Side chains at the interface of a minibinder and a phage recombinase

The target is a predicted phage recombinase of the RecA/RadA family from Pseudomonas, and the sequence used here may be a single domain of it.

Target sequence: MATNYIEDGESLTLIAPAGGVVSGVPLAINTLMVVPLTTAAEGETFAGKPNGVWKLGCTAGLKAGVKVSLKAGALVADGTASSVPFGKLTADEAGGYAPALLIQQ

The site is a surface of strands and glycine-rich loops, and the design placed against it is a helical minibinder of 77 residues.

Starting design: SRERRRRIKRILIKLLEIVENKHEVLFNFLNGFYQLVEEGGATASIIRNIREILREFRRIADREVKRYIEELIRLLA

Modelled complex:
């Protein structure tokens, strides 16, 4: 019997850092990239997704399947200066947006 | 315009100073935005996305931070 089980990890129960978190706006807790499902004030718990496909702002011309990072809340080509890895596009950028699969590094 | 970009940078610098040890998520977002402005990477679609995110942060910000966010949103219109 595994007595150290906590949760399935599909949605994480986390503590909002200084300044709080905003629903749908991704953040990194060190190397853990999550997207909050709820808006929460500093010190409050929030539900954060460590996976899933997210529609985010995206630089022009990125194609389905390419590796992407985040900068200023938008998807940029992986390796862009001062960006944080996010995952991969699941469809081409269109109209300044793209769906991206969150893939933990 | 050059004047508008200069004003945006000034607001960003002030806002970054205010939030640096106060709003972790907002600070990281603004720092990334400042760097995009410096590099010339802030396209129309990126600016639209940034405005939407700023509106969300405005909803939870204190009075001082909210005031600067509102000015920034106006400049990005």
């Amino acid at each position: 019997m595994a007595t150290n089980y906590i949760e399935d990890g599909e949605s994480l129960t986390l503590i909002a850092p200084a300044g709080g978190v905003v629903s749908g706006v991704p953040l990194a807790i060190n190397t853990l990239m999550v997207v909050p499902l709820t808006t929460a004030a500093e010190g409050e718990t929030f539900a954060g997704k460590p996976n899933g496909v997210w529609k985010l702002g995206c630089t022009a011309g990125l194609k389905a399947g390419v590796k992407v990072s985040l900068k200023a809340g938008a998807l940029v080509a992986d390796g862009t200066a001062s960006s944080v890895p996010f995952g991969k596009l699941t469809a081409d950028e269109a109209g300044g947006y793209a769906p991206a699969l969150l893939i933990q590094q | 315009s050059r004047e508008r970009r200069r004003r945006i940078k000034r607001i960003l610098i002030k806002l970054l100073e205010i939030v640096e040890n106060k709003h972790e998520v907002l600070f990281n977002f603004l720092n990334g935005f400042y760097q995009l402005v410096e590099e010339g990477g802030a396209t129309a679609s990126i600016i639209r996305n940034i405005r939407e995110i700023l509106r969300e942060f405005r909803r939870i910000a204190d009075r001082e931070v909210k005031r600067y966010i509102e000015e920034l949103i106006r400049l990005l219109a």

All structures and binding effects described here come from computation, and none is an experimental observation.

At the start, binder Lys22 and Glu24, around the beginning of helix 2, form main-chain hydrogen bonds with target Gly19 and Ala18. Target Val22, Val25 and Leu27 offer a nonpolar patch, covered by binder Val25 from helix 2 and Ile53, Glu56, Phe57 and Ile60 from helix 3. Both helices also meet the target's turn from Lys71 to Gly73, and helix 3 reaches target Thr59, Gly95 and Tyr97. Each variant is made from, and compared with, the best design so far, called the parent.

The first variant has alanine in place of Ile60, on helix 3, and scores below the parent. Isoleucine rests against target Val22, whereas the alanine variant cannot be placed on the target with confidence. A lone methyl group probably offers too little nonpolar surface here.

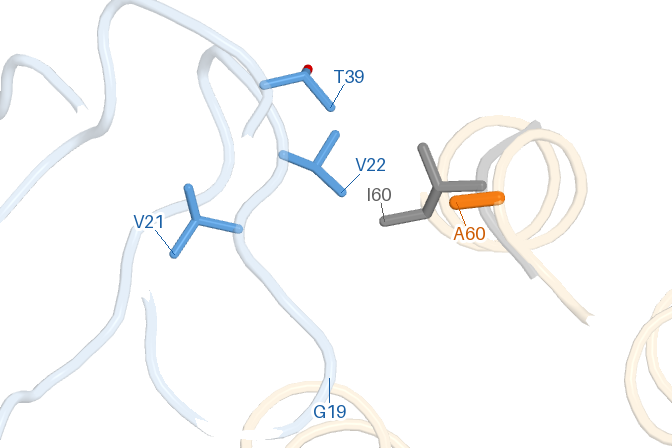
Alanine (orange) in place of binder Ile60 (gray), with target Gly19, Val21, Val22 and Thr39 in blue. Throughout, dashed lines are the polar contacts of just the one model drawn; the text follows the consensus of the predictions, so the two can differ.

Threonine in place of Val19, proline in place of Glu24 and leucine in place of Ile60 together score level with the parent, which is retained. Position 19, on helix 1, makes no lasting contact either way. Proline lies against target Ala18 but has no amide hydrogen to donate, and the main-chain bonds to target Ala18 and Gly19 disappear. Leucine exchanges target Val22 for Gly20, Thr39 and Ala41, so gains may offset losses.

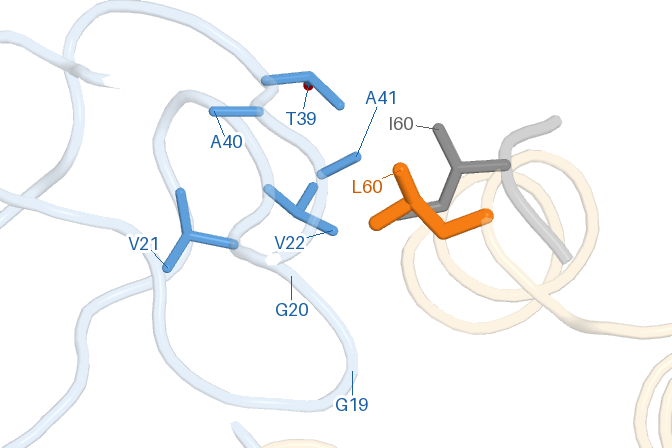
Leucine in place of binder Ile60, near target Gly20, Val22, Thr39 and Ala41.

With glutamate in place of Arg2, predicted binding is essentially unchanged, and the substitution is not kept. Neither residue engages the target from this end of helix 1, which may be why the charge reversal is tolerated. Binder Ile46 loses its contact with target Thr59 at no evident cost.

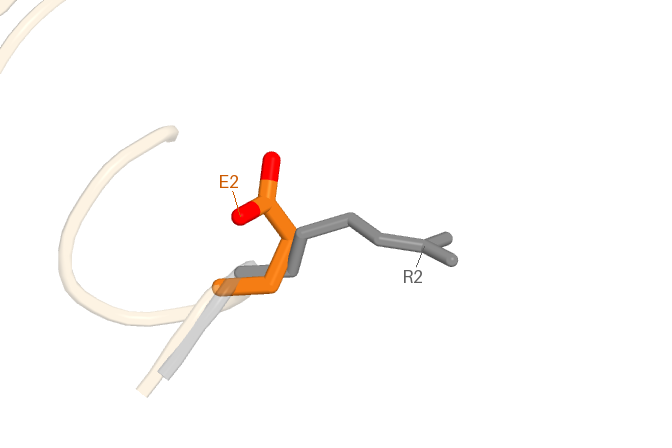
Glutamate in place of binder Arg2, with no target residue close enough to show.

Tryptophan in place of Ile50, on helix 3, is predicted to bind more weakly. The isoleucine only grazes target Ala72, yet the variant has no reliable bound arrangement. A light contact does not guarantee spare room, and the indole may crowd the target's turn or the binder's own helices.

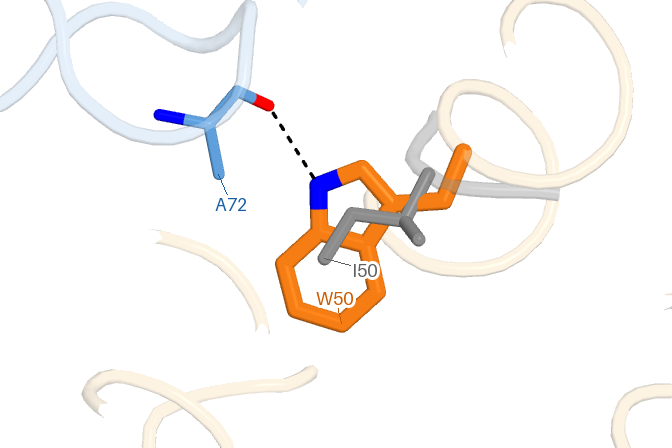
Tryptophan in place of binder Ile50, beside target Ala72.

When helix 3 takes valine in place of Ile46, arginine in place of Ile50 and methionine in place of Ile53, the modelled interface deteriorates. In the parent, Ile46 meets target Thr59, Ile50 brushes Ala72, and Ile53 covers Val25 and Gly73. The variant's placement is uncertain. Burying arginine's charge could be costly, but the three effects cannot be separated.

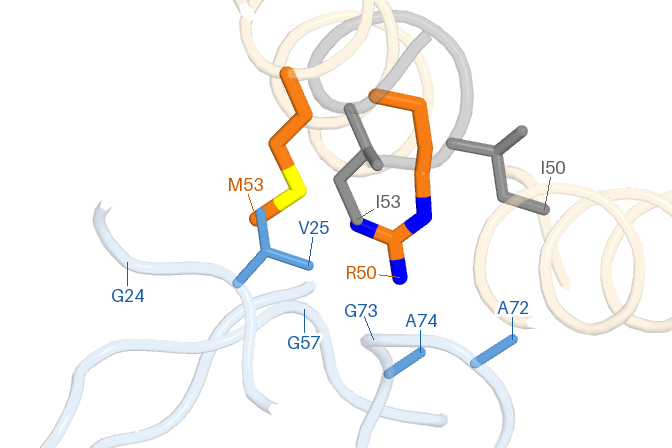
Methionine in place of binder Ile53 and arginine in place of Ile50, near target Val25, Ala72 and Gly73.

A variant with threonine in place of Ile53 is expected to be a much weaker binder. Isoleucine's packing against target Val25 and Gly73 gives way to a complex too uncertain to interpret. Threonine keeps the branched shape but is shorter and carries a hydroxyl, suggesting that this spot needs nonpolar reach.

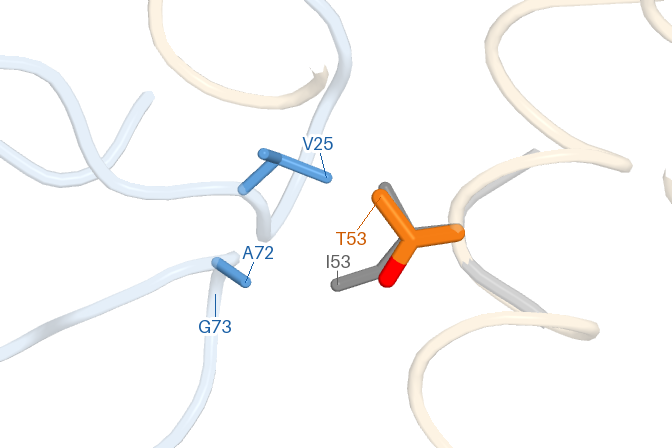
Threonine in place of binder Ile53, overlaid on the parent's pose, with target Val25, Ala72 and Gly73.

Tyrosine in place of His23, in the loop before helix 2, scores about the same as the parent and is not adopted. Either ring lies against target Gly19, so the two seem to do the same job. An added contact between binder Glu24 and target Ala18 brings no clear benefit.

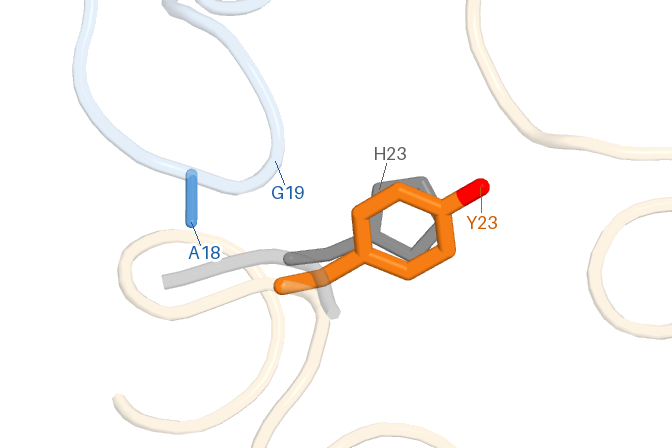
Tyrosine in place of binder His23, beside target Ala18 and Gly19.

With valine in place of Glu56, on helix 3, the modelled interface improves. Both residues lean on target Val22, so the partner stays while the chemistry changes. Valine presumably suits this hydrocarbon neighbour better than glutamate, whose carboxylate prefers to be surrounded by water. This variant becomes the parent.

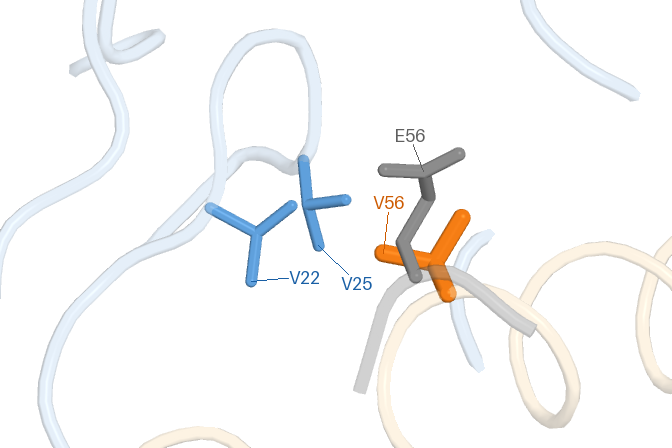
Valine in place of binder Glu56, with target Val22 and Val25.

Methionine in place of Ile53 is predicted to bind more tightly. In the current parent, isoleucine contacts target Gly73, while methionine reaches target Val25. Its longer, flexible chain may fit the nonpolar patch more easily. The earlier triple variant contained this same substitution, a reminder that a group's outcome says little about each member. Met53 is carried forward with Val56.

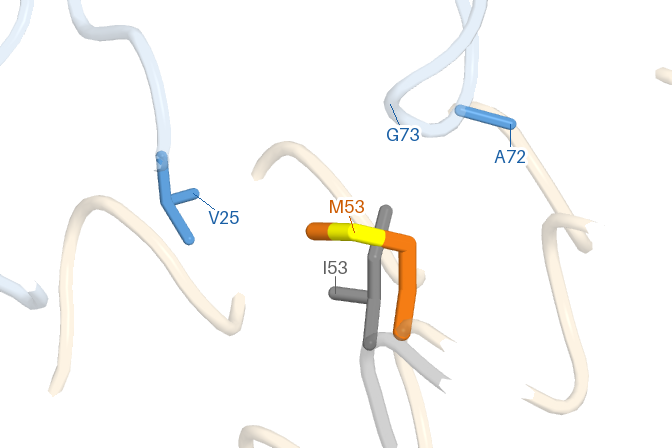
Methionine in place of binder Ile53, with target Val25, Ala72 and Gly73.

One turn along helix 3, tyrosine in place of Phe57 scores far below the parent. Both rings only skim target Val25, and binder Ser45 even gains a hydrogen bond to the backbone of target Cys58. The contacts do not explain the loss, although a hydroxyl buried without a partner is one possibility.

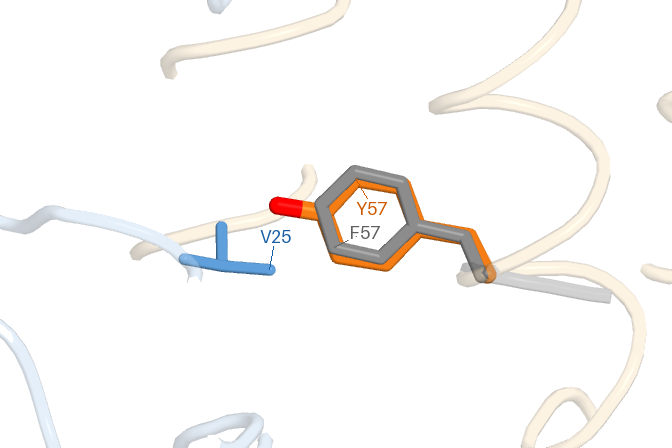
Tyrosine in place of binder Phe57, beside target Val25.

Aspartate in place of Gly32, on helix 2, leaves predicted binding about where it was. Glycine hardly reaches target Lys71 and Ala72, whereas aspartate presses against both and hydrogen-bonds to the Ala72 backbone. Binder Asn49 also gains a bond to that backbone but loses contact with target Gly57. New polar contacts may only repay the cost of shedding water. The parent is unchanged.

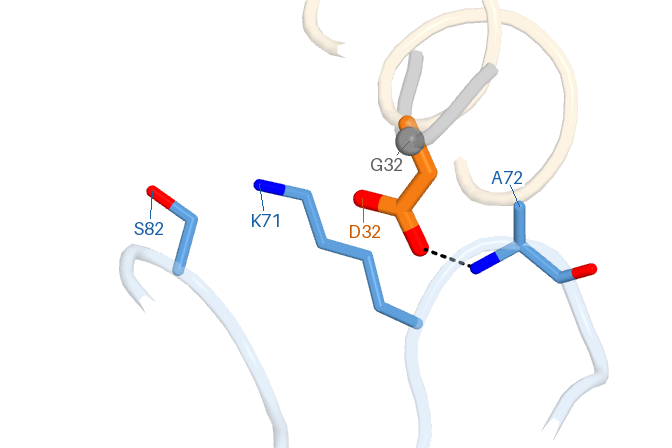
Aspartate in place of binder Gly32, with target Lys71, Ala72 and Ser82.

With serine in place of the binder's Val25, early in helix 2, the modelled interface deteriorates sharply. Valine sits against target Leu27, while serine makes only glancing contact with Leu27 and Gly20. The small polar side chain apparently gives up an important hydrophobic anchor.

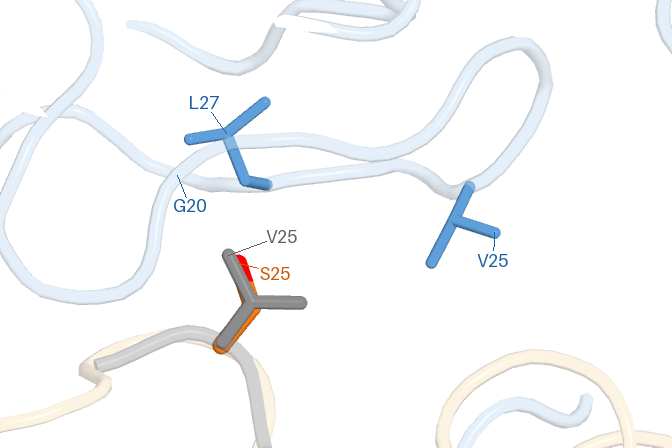
Serine in place of binder Val25, with target Gly20, Val25 and Leu27.

Threonine in place of His23, tryptophan in place of Glu24 and isoleucine in place of Arg59 give a variant predicted to bind far more weakly. In the parent, His23 and Glu24 hold the target loop from Pro17 to Gly19, while Arg59, on helix 3, has no regular partner on the target. No dependable complex emerges for the variant. Disturbance of the loop pairing is plausible, though no single substitution can be blamed.

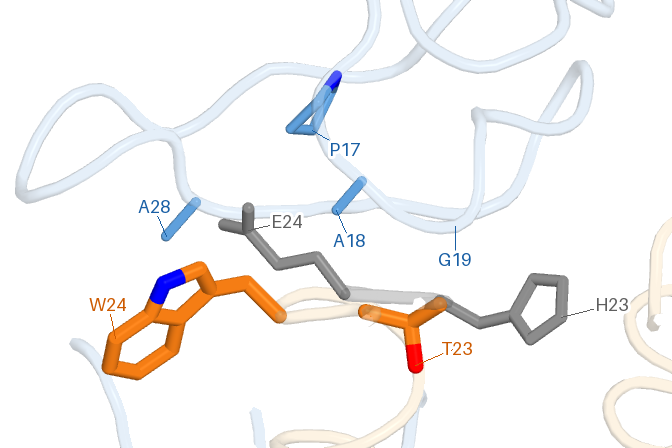
Tryptophan in place of binder Glu24 and threonine in place of His23, with target Pro17, Ala18 and Gly19.

Methionine in place of Asn49, on helix 3, scores far below the parent. Asparagine fits against target Gly57 and hydrogen-bonds to the backbone of Gly73, and with methionine the binder's position becomes uncertain. Exposed backbone probably calls for a compact polar partner, and methionine's side chain cannot donate a hydrogen bond.

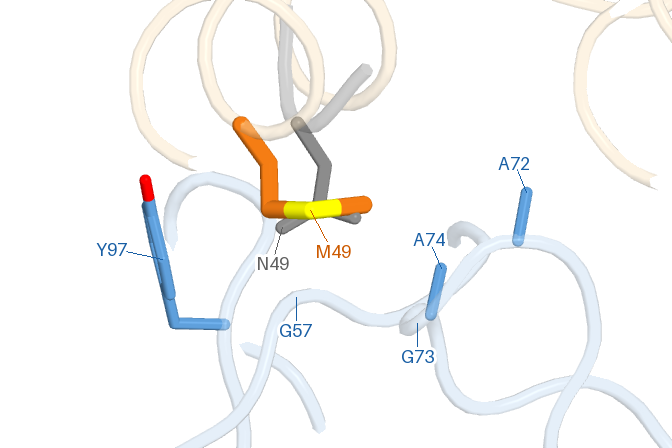
Methionine in place of binder Asn49, with target Gly57, Ala72, Gly73, Ala74 and Tyr97.

The next variant combines tyrosine in place of Ile46, leucine in place of Ile50 and arginine in place of Ile60, and is expected to be a weaker binder. Tyrosine keeps the contact with target Thr59, adds Ala74 and Val76, and bonds to the Lys71 backbone. Leucine, however, loosens the packing that Ile50 now makes with target Ala72, and arginine trades a faint touch on target Val22 for Thr39. Extra contacts need not mean a better fit, and the source of the loss is unresolved.

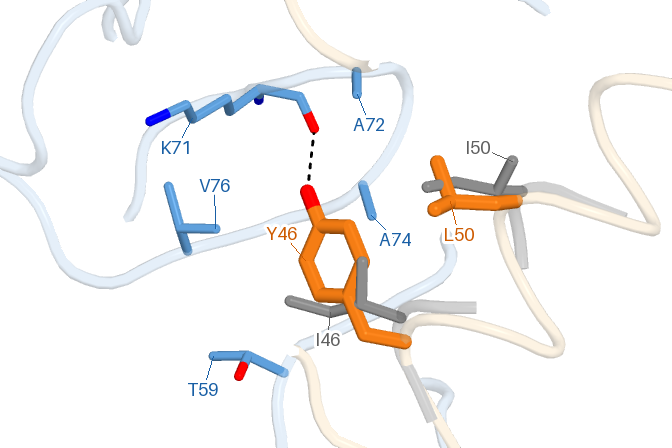
Tyrosine in place of binder Ile46 and leucine in place of Ile50, with target Thr59, Lys71, Ala72, Ala74 and Val76.

Valine in place of Ser45, on helix 3, is predicted to bind more weakly. Serine lightly brushes target Cys58, Thr59, Ala60 and Gly96. Valine settles on Gly96, while binder Asn49 loses its contact with target Gly57, so the branched side chain may shift how the helix sits.

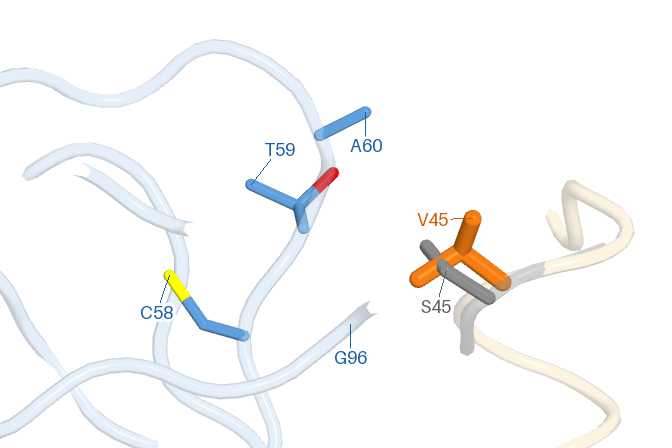
Valine in place of binder Ser45, with target Cys58, Thr59, Ala60 and Gly96.

Lysine in place of Glu39, on helix 2, is expected to make a much weaker binder. Glutamate forms a salt bridge with target Lys71, and the variant finds no well-defined position. Repulsion between the two lysines is the likely reason.

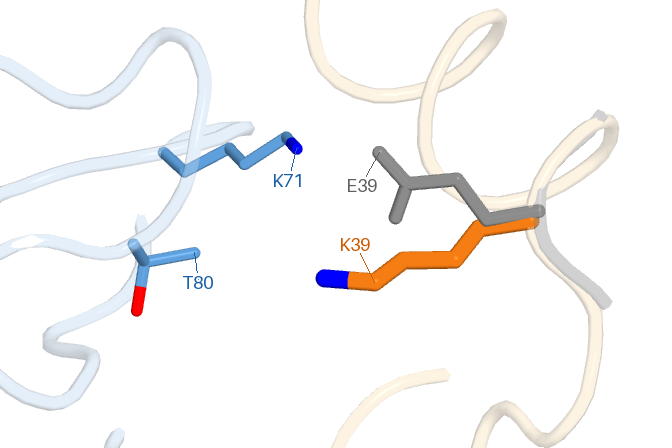
Lysine in place of binder Glu39, overlaid on the parent's pose, with target Lys71 and Thr80.

Tyrosine in place of Phe29, aspartate in place of Gly32 and valine in place of Ser45 together score above the parent, and all are kept. On helix 2, phenylalanine rests on target Ala72, whereas tyrosine covers target Val25 and Gly73 and hydrogen-bonds to the Pro26 backbone. Aspartate turns glycine's faint contacts into packing against target Lys71 and Ala72, with a salt bridge to the former and a bond to the latter's backbone. Valine replaces serine's light touches with packing against target Cys58.

Elsewhere, binder Gln35 bonds to target Lys71 and binder Arg48 engages target Gly96. The Glu39 salt bridge is lost, as are the contacts of binder Ile46 and Asn49 with target Thr59 and Gly57. On this same parent, Asp32 alone is neutral and Val45 alone is unfavorable. Tyr29 is never tested alone, so the gain may come from it or from cooperation among the substitutions.

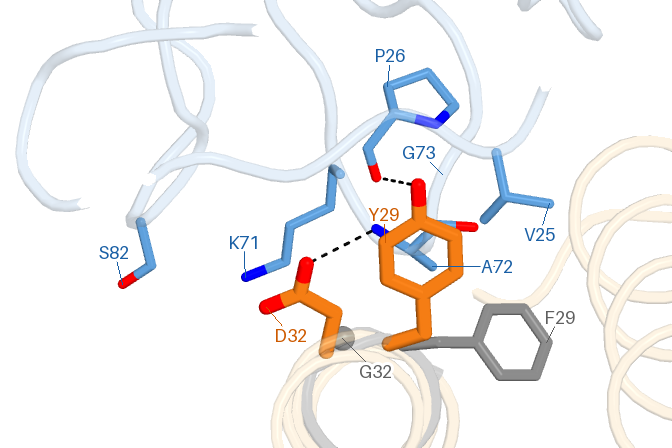
Tyrosine in place of binder Phe29 and aspartate in place of Gly32, with target Val25, Pro26, Lys71, Ala72 and Gly73.

This variant is the best design overall, differing from the start by Tyr29, Asp32, Val45, Met53 and Val56. It scores far above the starting design, and its interface is predicted with confidence.

Final design: SRERRRRIKRILIKLLEIVENKHEVLFNYLNDFYQLVEEGGATAVIIRNIREMLRVFRRIADREVKRYIEELIRLLA

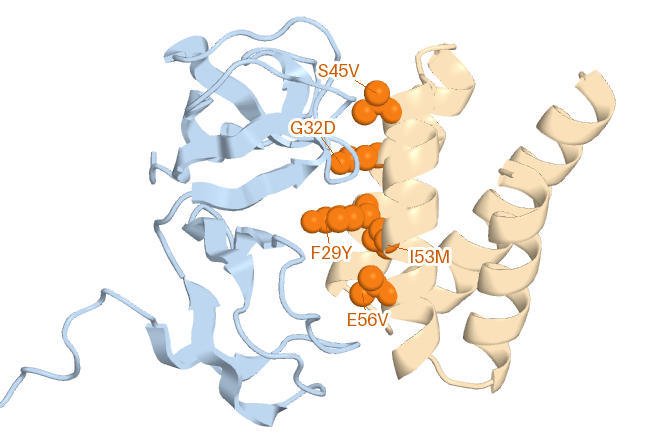
The whole final complex, with the target in pale blue, the binder in pale orange and the side chains that differ from the start as orange spheres.

The predictions favor a binder that covers target Val22, Val25 and Leu27 with nonpolar side chains: valine at binder positions 25 and 56, phenylalanine at 57 and a sizeable aliphatic residue at 60. Methionine is preferred at 53, although its contact with target Val25 is not a steady feature of the final complex.

Around that patch, they favor polar partners for exposed backbone. Binder residues 22 to 24 pair with target Ala18 and Gly19, Asn49 bonds to the turn at target Ala72, and Arg48 bonds to target Gly95 and Gly96, beside the link from binder Glu52 to target Tyr97. Target Lys71 is best met by an acidic side chain at binder position 32 or 39, while Tyr29, Asp32 and Val45 are favored as a set.

The changes to avoid in the binder, according to the models, are small polar residues at 25 or 53, alanine at 60, tyrosine at 57, tryptophan at 50, methionine at 49, valine at 45 on its own, and a positive charge at 39.